# Side-chain swaps in a nanobody designed against a Brachyspira PepSY-like protein

The target is a putative beta-lactamase-inhibitor-like PepSY-like domain-containing protein from Brachyspira.

Target sequence, possibly a single domain: MTNSLNLFIKITPSQLPENIRRFIASNYSKAKIVYIDKVKDQYEIKLSNGTYINFDKNGAWNYISSDDKLSENILPKTIASKIKNIMKKYNNAYVFEISKRIEFYRIRLTNSLEICIKNNGQLIIA

Starting nanobody, numbered sequentially along the chain: DVQLVESGGGLVQPGGSLRLSCVASGFTFSSADMGWVRQAPGKGLEWVSYIFSSGLTIYADSVEGRFAISRDNAKNTLYLQMNRLKPEDTAVYYCAKEYAIFPRRGGGYEFIAGQGTQVTVSS

A model of the two together, with the target as the first chain:
């Protein structure tokens, strides 16, 4: 798959698929788009609040990171509640990165812990 | 260029064991998240197991408790120990390297697979 790594294209917000534009407007209404990189049919969007979000060809996010604490509002409720329960143990850490892989979510914390939540709900903490 | 070369497949009776190997080159192996996927005859790809660069392991429900993924960073080699094999484990097994397609933060993950090694479980 490596031939398109060197050919990402910067695009304007009006060139985003409409469902992605609506997602940003609904969930990040106070942030501005700083840049959009496109590779094939996937998009990376940087927002003015320090958030990075990647979307697949269908307009579904599969990666989010932030320079600061991430909002968990875009996660399924069951995933968000499991993270909330785990974070009760870690007063000085917060989630800065979430990625949706084929069959699990990978969640990274500022204290170097990784949490994986399988689609069946099983938790794995490193 | 990334290369992944699988080996260790073969014909085995139900209940038997096999150990698959995957020798990797062309990237920093110790920093990569790696996995195994498989494709049974006439079916799509099914993930089997992941091992992160941190050493954390995850398994598909169908193999958990029977298969063990491991890595040897000094040898650039990924392993899959398969025990208590069943006929439904018959498939081509592929070593997979995950990578992010966006340069700054990561994300947009895809994977590269090798040529595969055939595992056949039959009496």
């Amino acid at each position: 798959m490596t031939n398109s790594l060197n050919l990402f294209i910067k695009i304007t917000p009006s060139q985003l698929p409409e469902n992605i534009r609506r997602f940003i407007a609904s969930n990040y209404s106070k942030a501005k788009i700083v840049y959009i990189d496109k590779v094939k049919d996937q998009y990376e969007i940087k927002l003015s609040n320090g958030t990075y979000i990647n979307f697949d060809k269908n307009g579904a996010w599969n990666y989010i990171s932030s320079d600061d604490k991430l909002s968990e509002n875009i996660l399924p409720k069951t995933i968000a509640s499991k993270i909330k329960n785990i974070m009760k143990k870690y007063n000085n850490a917060y989630v800065f990165e979430i990625s949706k892989r084929i069959e699990f979510y990978r969640i990274r914390l500022t204290n170097s812990l990784e949490i994986c939540i399988k689609n069946n709900g099983q938790l794995i903490i490193a | 260029d990334v290369q992944l070369v699988e080996s260790g497949g073969g014909l085995v009776q139900p209940g038997g064991s096999l150990r698959l190997s995957c020798v990797a080159s062309g990237f920093t192996f110790s920093s990569a998240d790696m996995g195994w996927v498989r494709q049974a005859p006439g079916k799509g790809l099914e993930w089997v197991s992941y091992i992160f660069s941190s050493g954390l392991t995850i398994y598909a429900d169908s193999v958990e408790g029977r298969f063990a993924i491991s890595r040897d960073n000094a040898k650039n080699t990924l392993y899959l120990q398969m025990n208590r094999l069943k006929p439904e484990d018959t498939a081509v097994y592929y070593c997979a390297k995950e990578y992010a397609i966006f340069p700054r933060r990561g994300g947009g993950y895809e994977f590269i697979a090798g040529q595969g090694t055939q595992v056949t479980v039959s009496s």

Every statement about binding rests on a predicted interface, so structures and outcomes alike are computed rather than measured.

(1) Arg104→Tyr, in the binder's CDR3, ranks about level with the starting design, which remains the reference. The arginine only grazes target Tyr35, and the tyrosine only grazes target Phe8. Binder Gly106 gains a backbone hydrogen bond to target Asn54, without evident benefit.

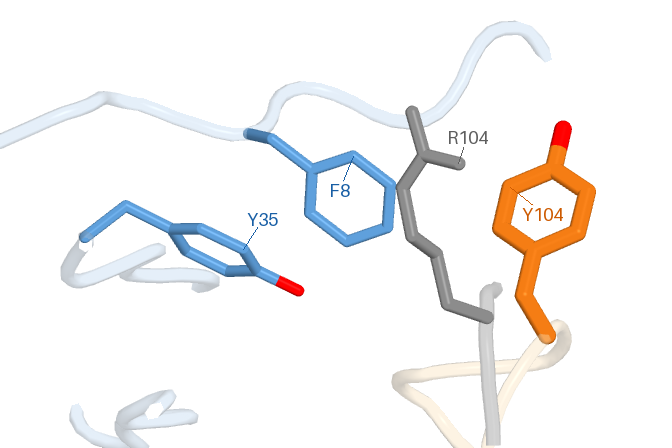
Arg104→Tyr with target Phe8 and Tyr35, showing the old side chain in gray, the new in orange and target residues in blue. In every panel, a dashed line is a polar contact in that particular model; only those that persist from model to model count as bonds in the text.

(2) Phe102→Tyr, also in CDR3, leaves predicted binding essentially unchanged. Either ring lies against target Val39, Gln42, Tyr43, Glu44 and Asn54. Tyrosine trades target Asp37 for Phe8 and hydrogen-bonds to the backbone of Gln42 and Tyr43, which may only repay the cost of taking its hydroxyl out of water. Phenylalanine stays.

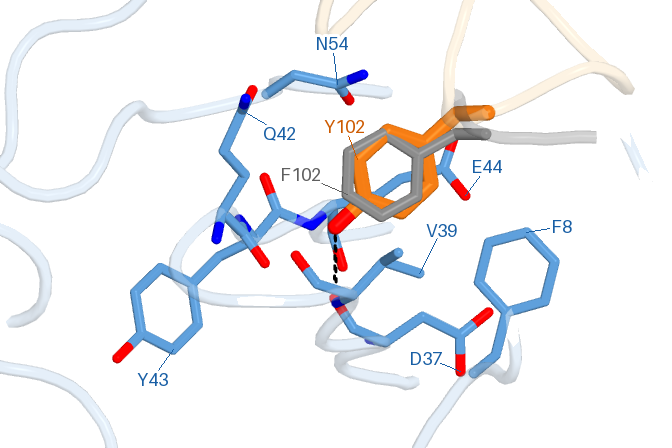
Phe102→Tyr among target Phe8, Val39, Gln42, Tyr43 and Glu44.

(3) The framework swap Arg105→His makes no appreciable difference to the ranking and is not kept. Histidine gives up a salt bridge to target Asp67 and a hydrogen bond to Ser65, but bonds to Glu44 and Tyr52 and retains the backbone bond to Tyr63. One polar network seems to substitute for another.

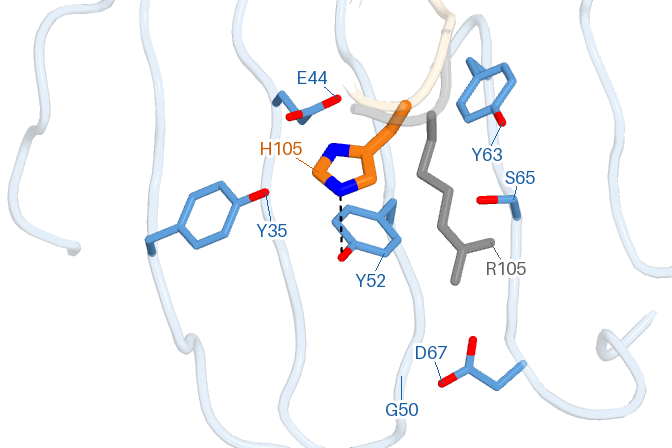
Arg105→His with target Glu44, Tyr52, Tyr63, Ser65 and Asp67.

(4) Gly108→Pro, in the framework, roughly ties with the reference and is set aside. Proline packs against target Gln42, Asn54 and Asn62, which glycine hardly reaches. Binder Gly107 gains a backbone hydrogen bond to target Asn54, while binder Arg105 loses its bond to target Ser65, so the changes may cancel.

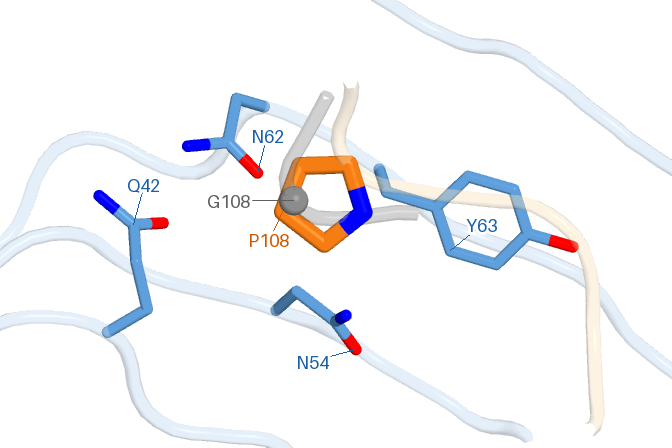
Gly108→Pro beside target Gln42, Asn54, Asn62 and Tyr63.

(5) Asp33→Lys, in CDR1, is a large predicted loss and is discarded. The aspartate forms a salt bridge with target Arg106, whereas the mutant cannot be placed reliably on the target. Reversing the charge probably turns attraction into repulsion near target Arg101 and Arg106.

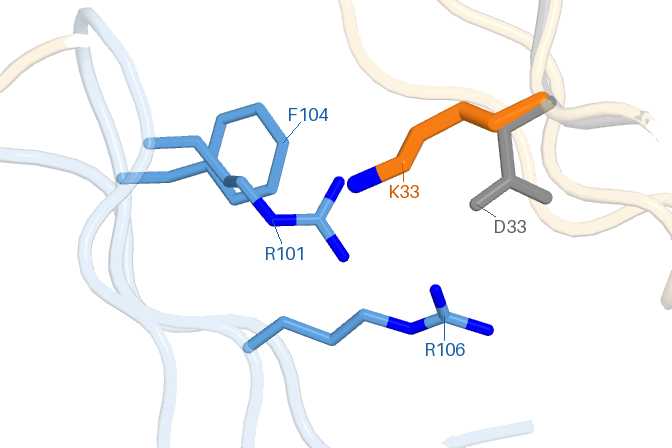
Asp33→Lys laid onto the reference pose, with target Arg101, Phe104 and Arg106.

(6) With Phe52→Tyr + Ile58→Asp in CDR2, predicted binding is weaker, and the reference stands. Both original residues rest on target Phe104 and Cys116, and the isoleucine also reaches Lys118 and Ile124. The mutant has no dependable pose. A carboxylate on this largely nonpolar patch is a plausible cause, but the two swaps cannot be separated.

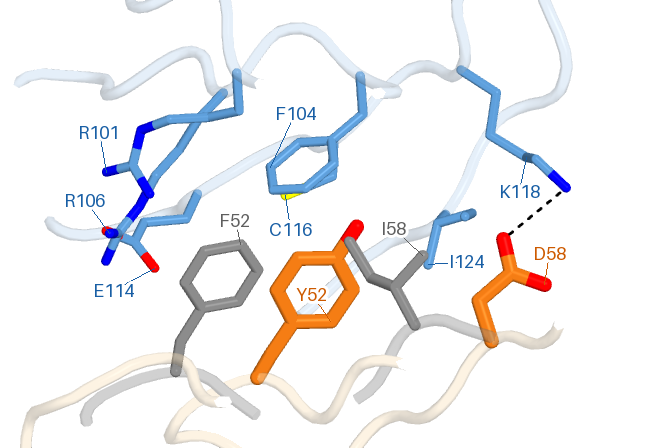
Phe52→Tyr + Ile58→Asp with target Phe104, Arg106, Cys116, Lys118 and Ile124.

(7) Tyr59→Val, in CDR2, is neutral in the ranking and is not retained. Both residues hydrogen-bond to target Lys118 through their backbone, which probably explains why the side chain matters little.

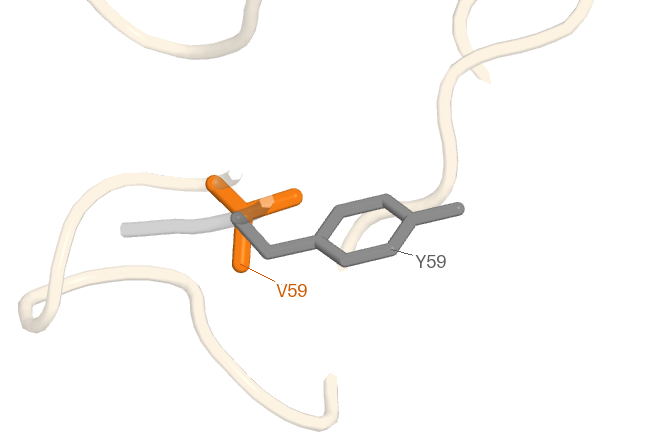
Tyr59→Val, with no target residue near enough to draw.

(8) Phe52→Met + Gly107→Glu gives a poorer predicted binder and is dropped. In the reference, the CDR2 phenylalanine covers target Phe104, Arg106 and Cys116, and the framework glycine brushes target Asn54 and Tyr63. The mutant's placement is uncertain. Either losing the ring or crowding a charge into the glycine's space could be responsible.

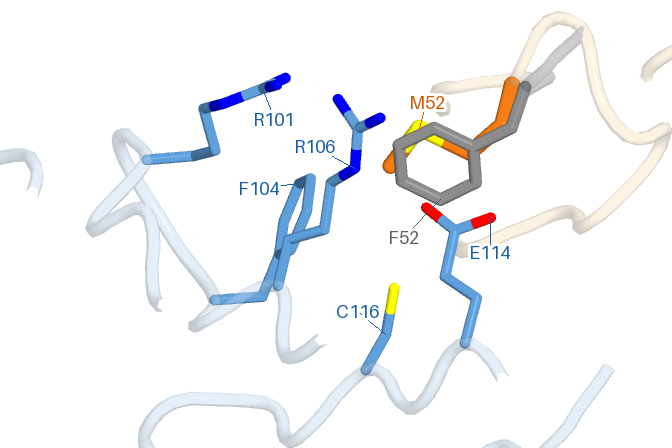
Phe52→Met with target Arg101, Phe104, Arg106, Glu114 and Cys116.

(9) Tyr50→Ile + Leu56→Ile, both in CDR2, ranks better and becomes the reference. Binder Ile50 sits on target Phe104 as the tyrosine did, while binder Ile56 keeps target Ala126 but loses Ile124. Binder Asp61 additionally packs against target Asn120. Compact branched side chains may suit this surface, although neither swap can be credited alone.

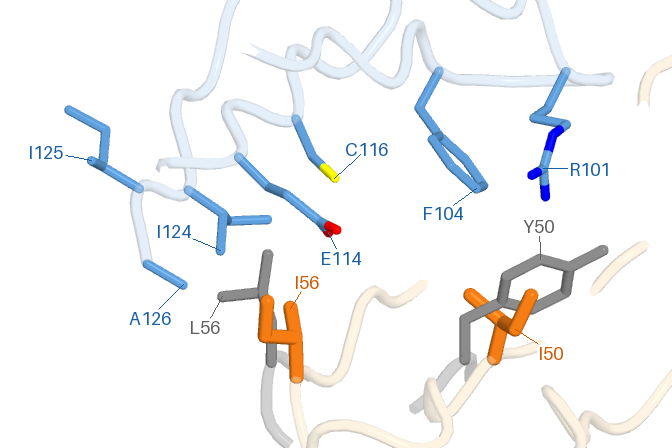
Tyr50→Ile + Leu56→Ile with target Phe104, Cys116, Ile124 and Ala126.

(10) Pro103→Ile + Gly106→Phe ranks far worse and is rejected. The CDR3 proline leans on target Phe8, and the framework glycine lightly touches target Asn54 and Tyr63. No convincing complex emerges for the mutant. Proline and glycine both shape backbones, so the loop may be distorted, or the new ring may lack room.

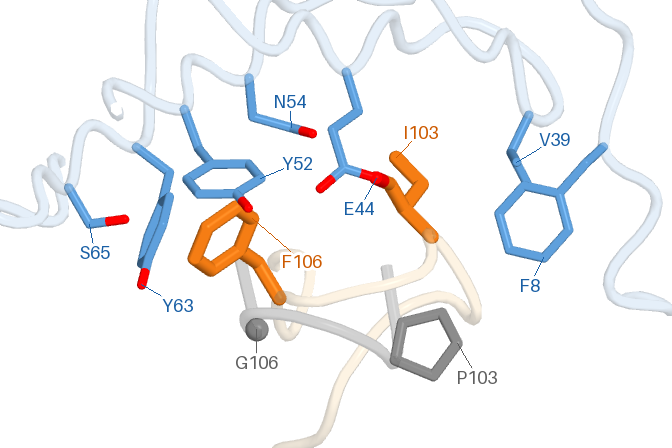
Pro103→Ile + Gly106→Phe with target Phe8, Tyr52, Asn54 and Tyr63.

(11) Ile58→Val, in CDR2, is a predicted gain and is carried forward. Though one carbon smaller, valine keeps the packing against target Phe104, Cys116, Lys118 and Ile124. Binder Ser54 gains a hydrogen bond to target Glu114. Binder Asp61 exchanges its packing against target Asn120 for a backbone bond to Glu103, despite bringing like charges together. The smaller residue may let the loop settle more favorably.

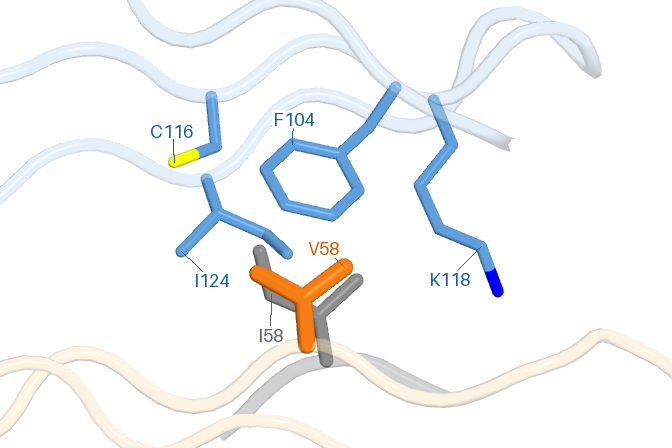
Ile58→Val against target Phe104, Cys116, Lys118 and Ile124.

(12) Phe52→Asp makes predicted binding much weaker and is discarded. The CDR2 ring lies across target Phe104, Arg106 and Cys116, while the aspartate mutant yields no trustworthy pose. Despite the nearby arginine, this site appears to need nonpolar surface more than a complementary charge.

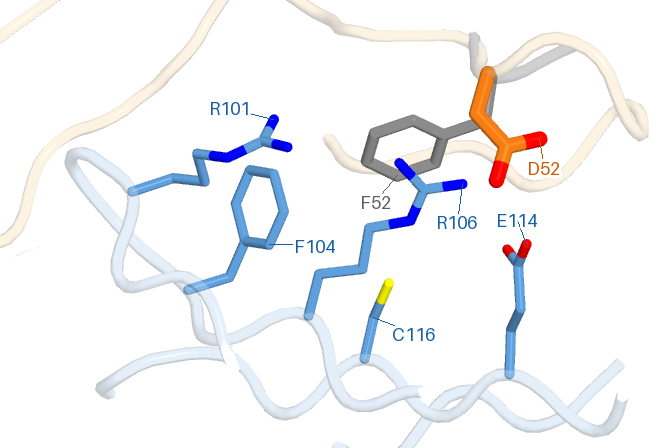
Phe52→Asp laid onto the reference pose, with target Phe104, Arg106, Glu114 and Cys116.

(13) Ile101→Val, in CDR3, ranks about the same, so isoleucine remains. Both side chains meet target Val39. Valine adds a backbone hydrogen bond to target Asn6, and binder Pro103 settles onto target Phe8. The extra carbon of isoleucine seems dispensable.

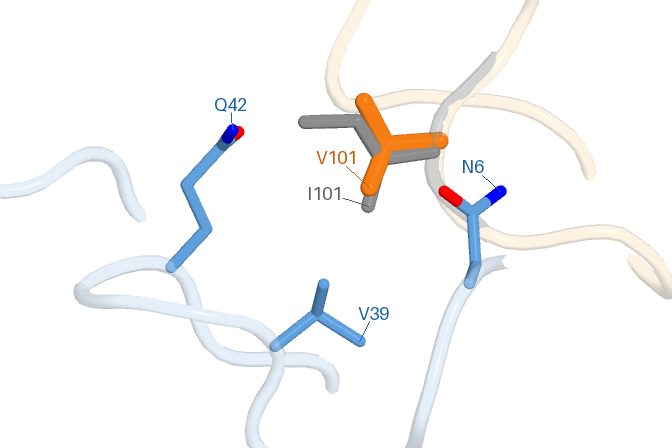
Ile101→Val with target Asn6, Val39 and Gln42.

(14) Pro103→Met, in CDR3, is a predicted loss and is not adopted. Neither residue holds a consistent target contact in this comparison, so contacts do not explain the result. Proline's rigidity may support the loop, which would also fit mutant 10.

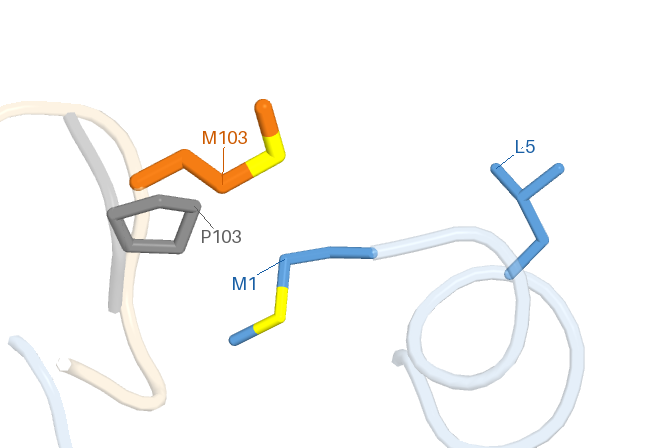
Pro103→Met with target Met1 and Leu5.

(15) After the framework swap Tyr109→Phe, predicted binding is much as before, and tyrosine is kept. Both rings pack against target Ser99 and Arg101, and phenylalanine also reaches Tyr63. The hydroxyl appears to contribute little.

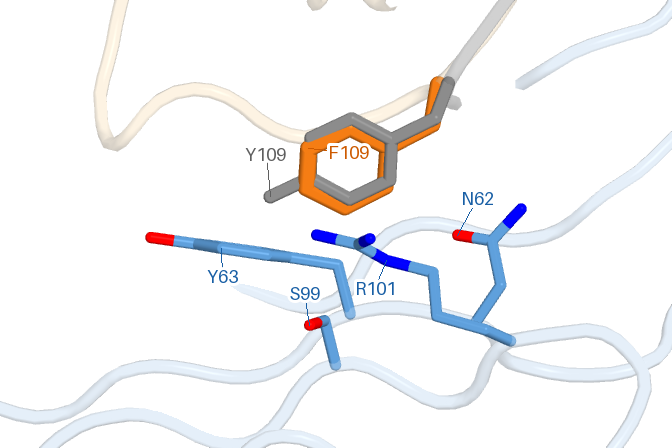
Tyr109→Phe with target Asn62, Tyr63, Ser99 and Arg101.

(16) Ala100→Pro, in CDR3, brings neither a predicted gain nor a loss, and the reference is unchanged. Neither residue engages the target steadily. Binder Pro103 and Arg104 pick up packing against target Phe8 and Tyr35, respectively, to no clear advantage.

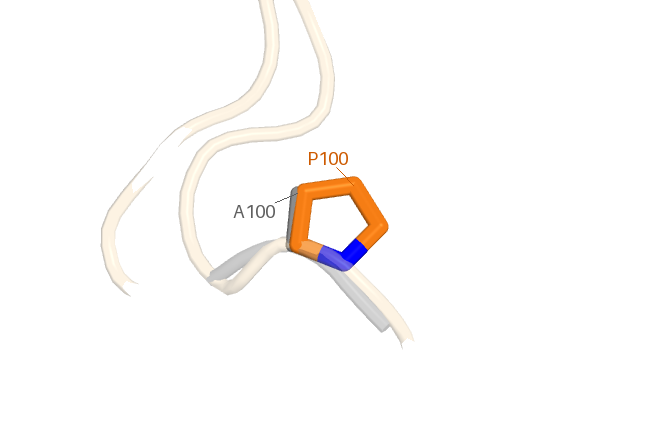
Ala100→Pro, with no target residue close enough to show.

(17) Val58→Asn produces a far poorer predicted binder, and valine stays in CDR2. Asparagine retains target Ile124 but loses Phe104, Cys116 and Lys118. Binder Trp47 also leaves target Phe104, and the hydrogen bonds gained in mutant 11 disappear. Since the two side chains are similar in size, the amide's polarity is the likely cause.

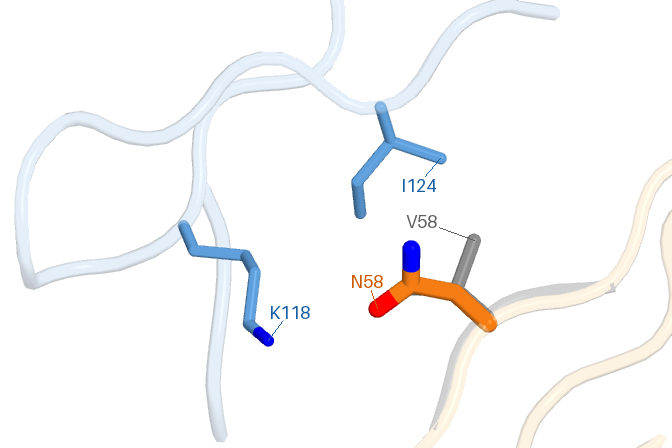
Val58→Asn with target Lys118 and Ile124, the earlier binder laid onto the new pose.

(18) With Phe52→Leu in CDR2, predicted binding is stronger, and the mutant becomes the reference. Leucine only skims target Phe104, Arg106 and Cys116, where the ring packed, and also brushes Arg101 and Glu114. Binder Asp33 moves its salt bridge from target Arg106 to Arg101. Lighter contact does not itself explain the gain, though a smaller, still nonpolar residue may let its neighbors fit better.

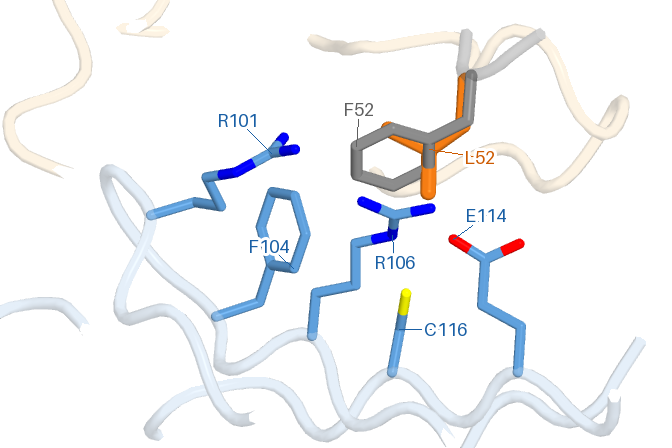
Phe52→Leu with target Arg101, Phe104, Arg106, Glu114 and Cys116.

The best design overall is mutant 18, carrying Tyr50→Ile + Phe52→Leu + Leu56→Ile + Ile58→Val. It ranks far better than the start, and its interface is predicted with moderate confidence.

Final sequence: DVQLVESGGGLVQPGGSLRLSCVASGFTFSSADMGWVRQAPGKGLEWVSIILSSGITVYADSVEGRFAISRDNAKNTLYLQMNRLKPEDTAVYYCAKEYAIFPRRGGGYEFIAGQGTQVTVSS

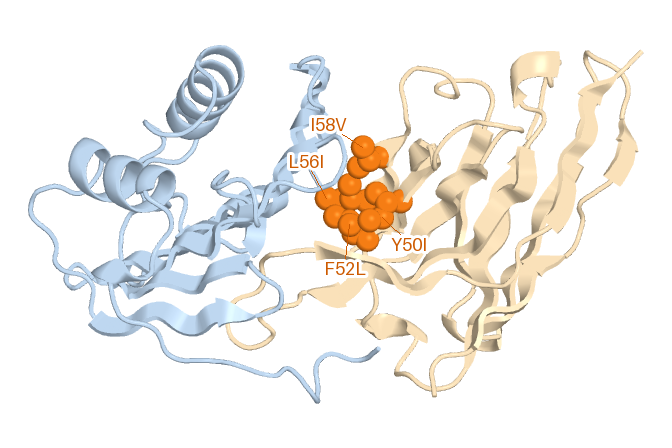
The final complex, with the target pale blue, the binder pale orange and side chains that differ from the start as orange spheres.

Against this target, the predictions favor compact, branched, nonpolar CDR2 side chains over the patch formed by target Phe104, Cys116, Ile124 and Ala126. The clearest cases are valine at binder position 58 and leucine at 52, while the isoleucines at 50 and 56 are supported only as a pair. Around this patch, acidic residues meet the target's positive charges: binder Asp33 and Glu98 pair with target Arg101, and binder Asp61 and Glu64 with target Lys118. Of these acids, only Asp33 is tested directly.

Elsewhere, the modelled interface uses an aromatic ring at binder position 102 against target Val39 and Gln42 to Glu44, and another at binder position 109 against target Ser99 and Arg101. A hydrogen-bonding residue at binder position 105 lies by target Tyr52 and Tyr63. These sites tolerate related side chains, but extra contacts bring no predicted gain.

The predictions disfavor a positive charge at binder position 33, aspartate at 52, a polar residue at 58 and replacement of Pro103. Larger residues at binder Gly106 and Gly107 also warrant caution, although they appear only in double mutants.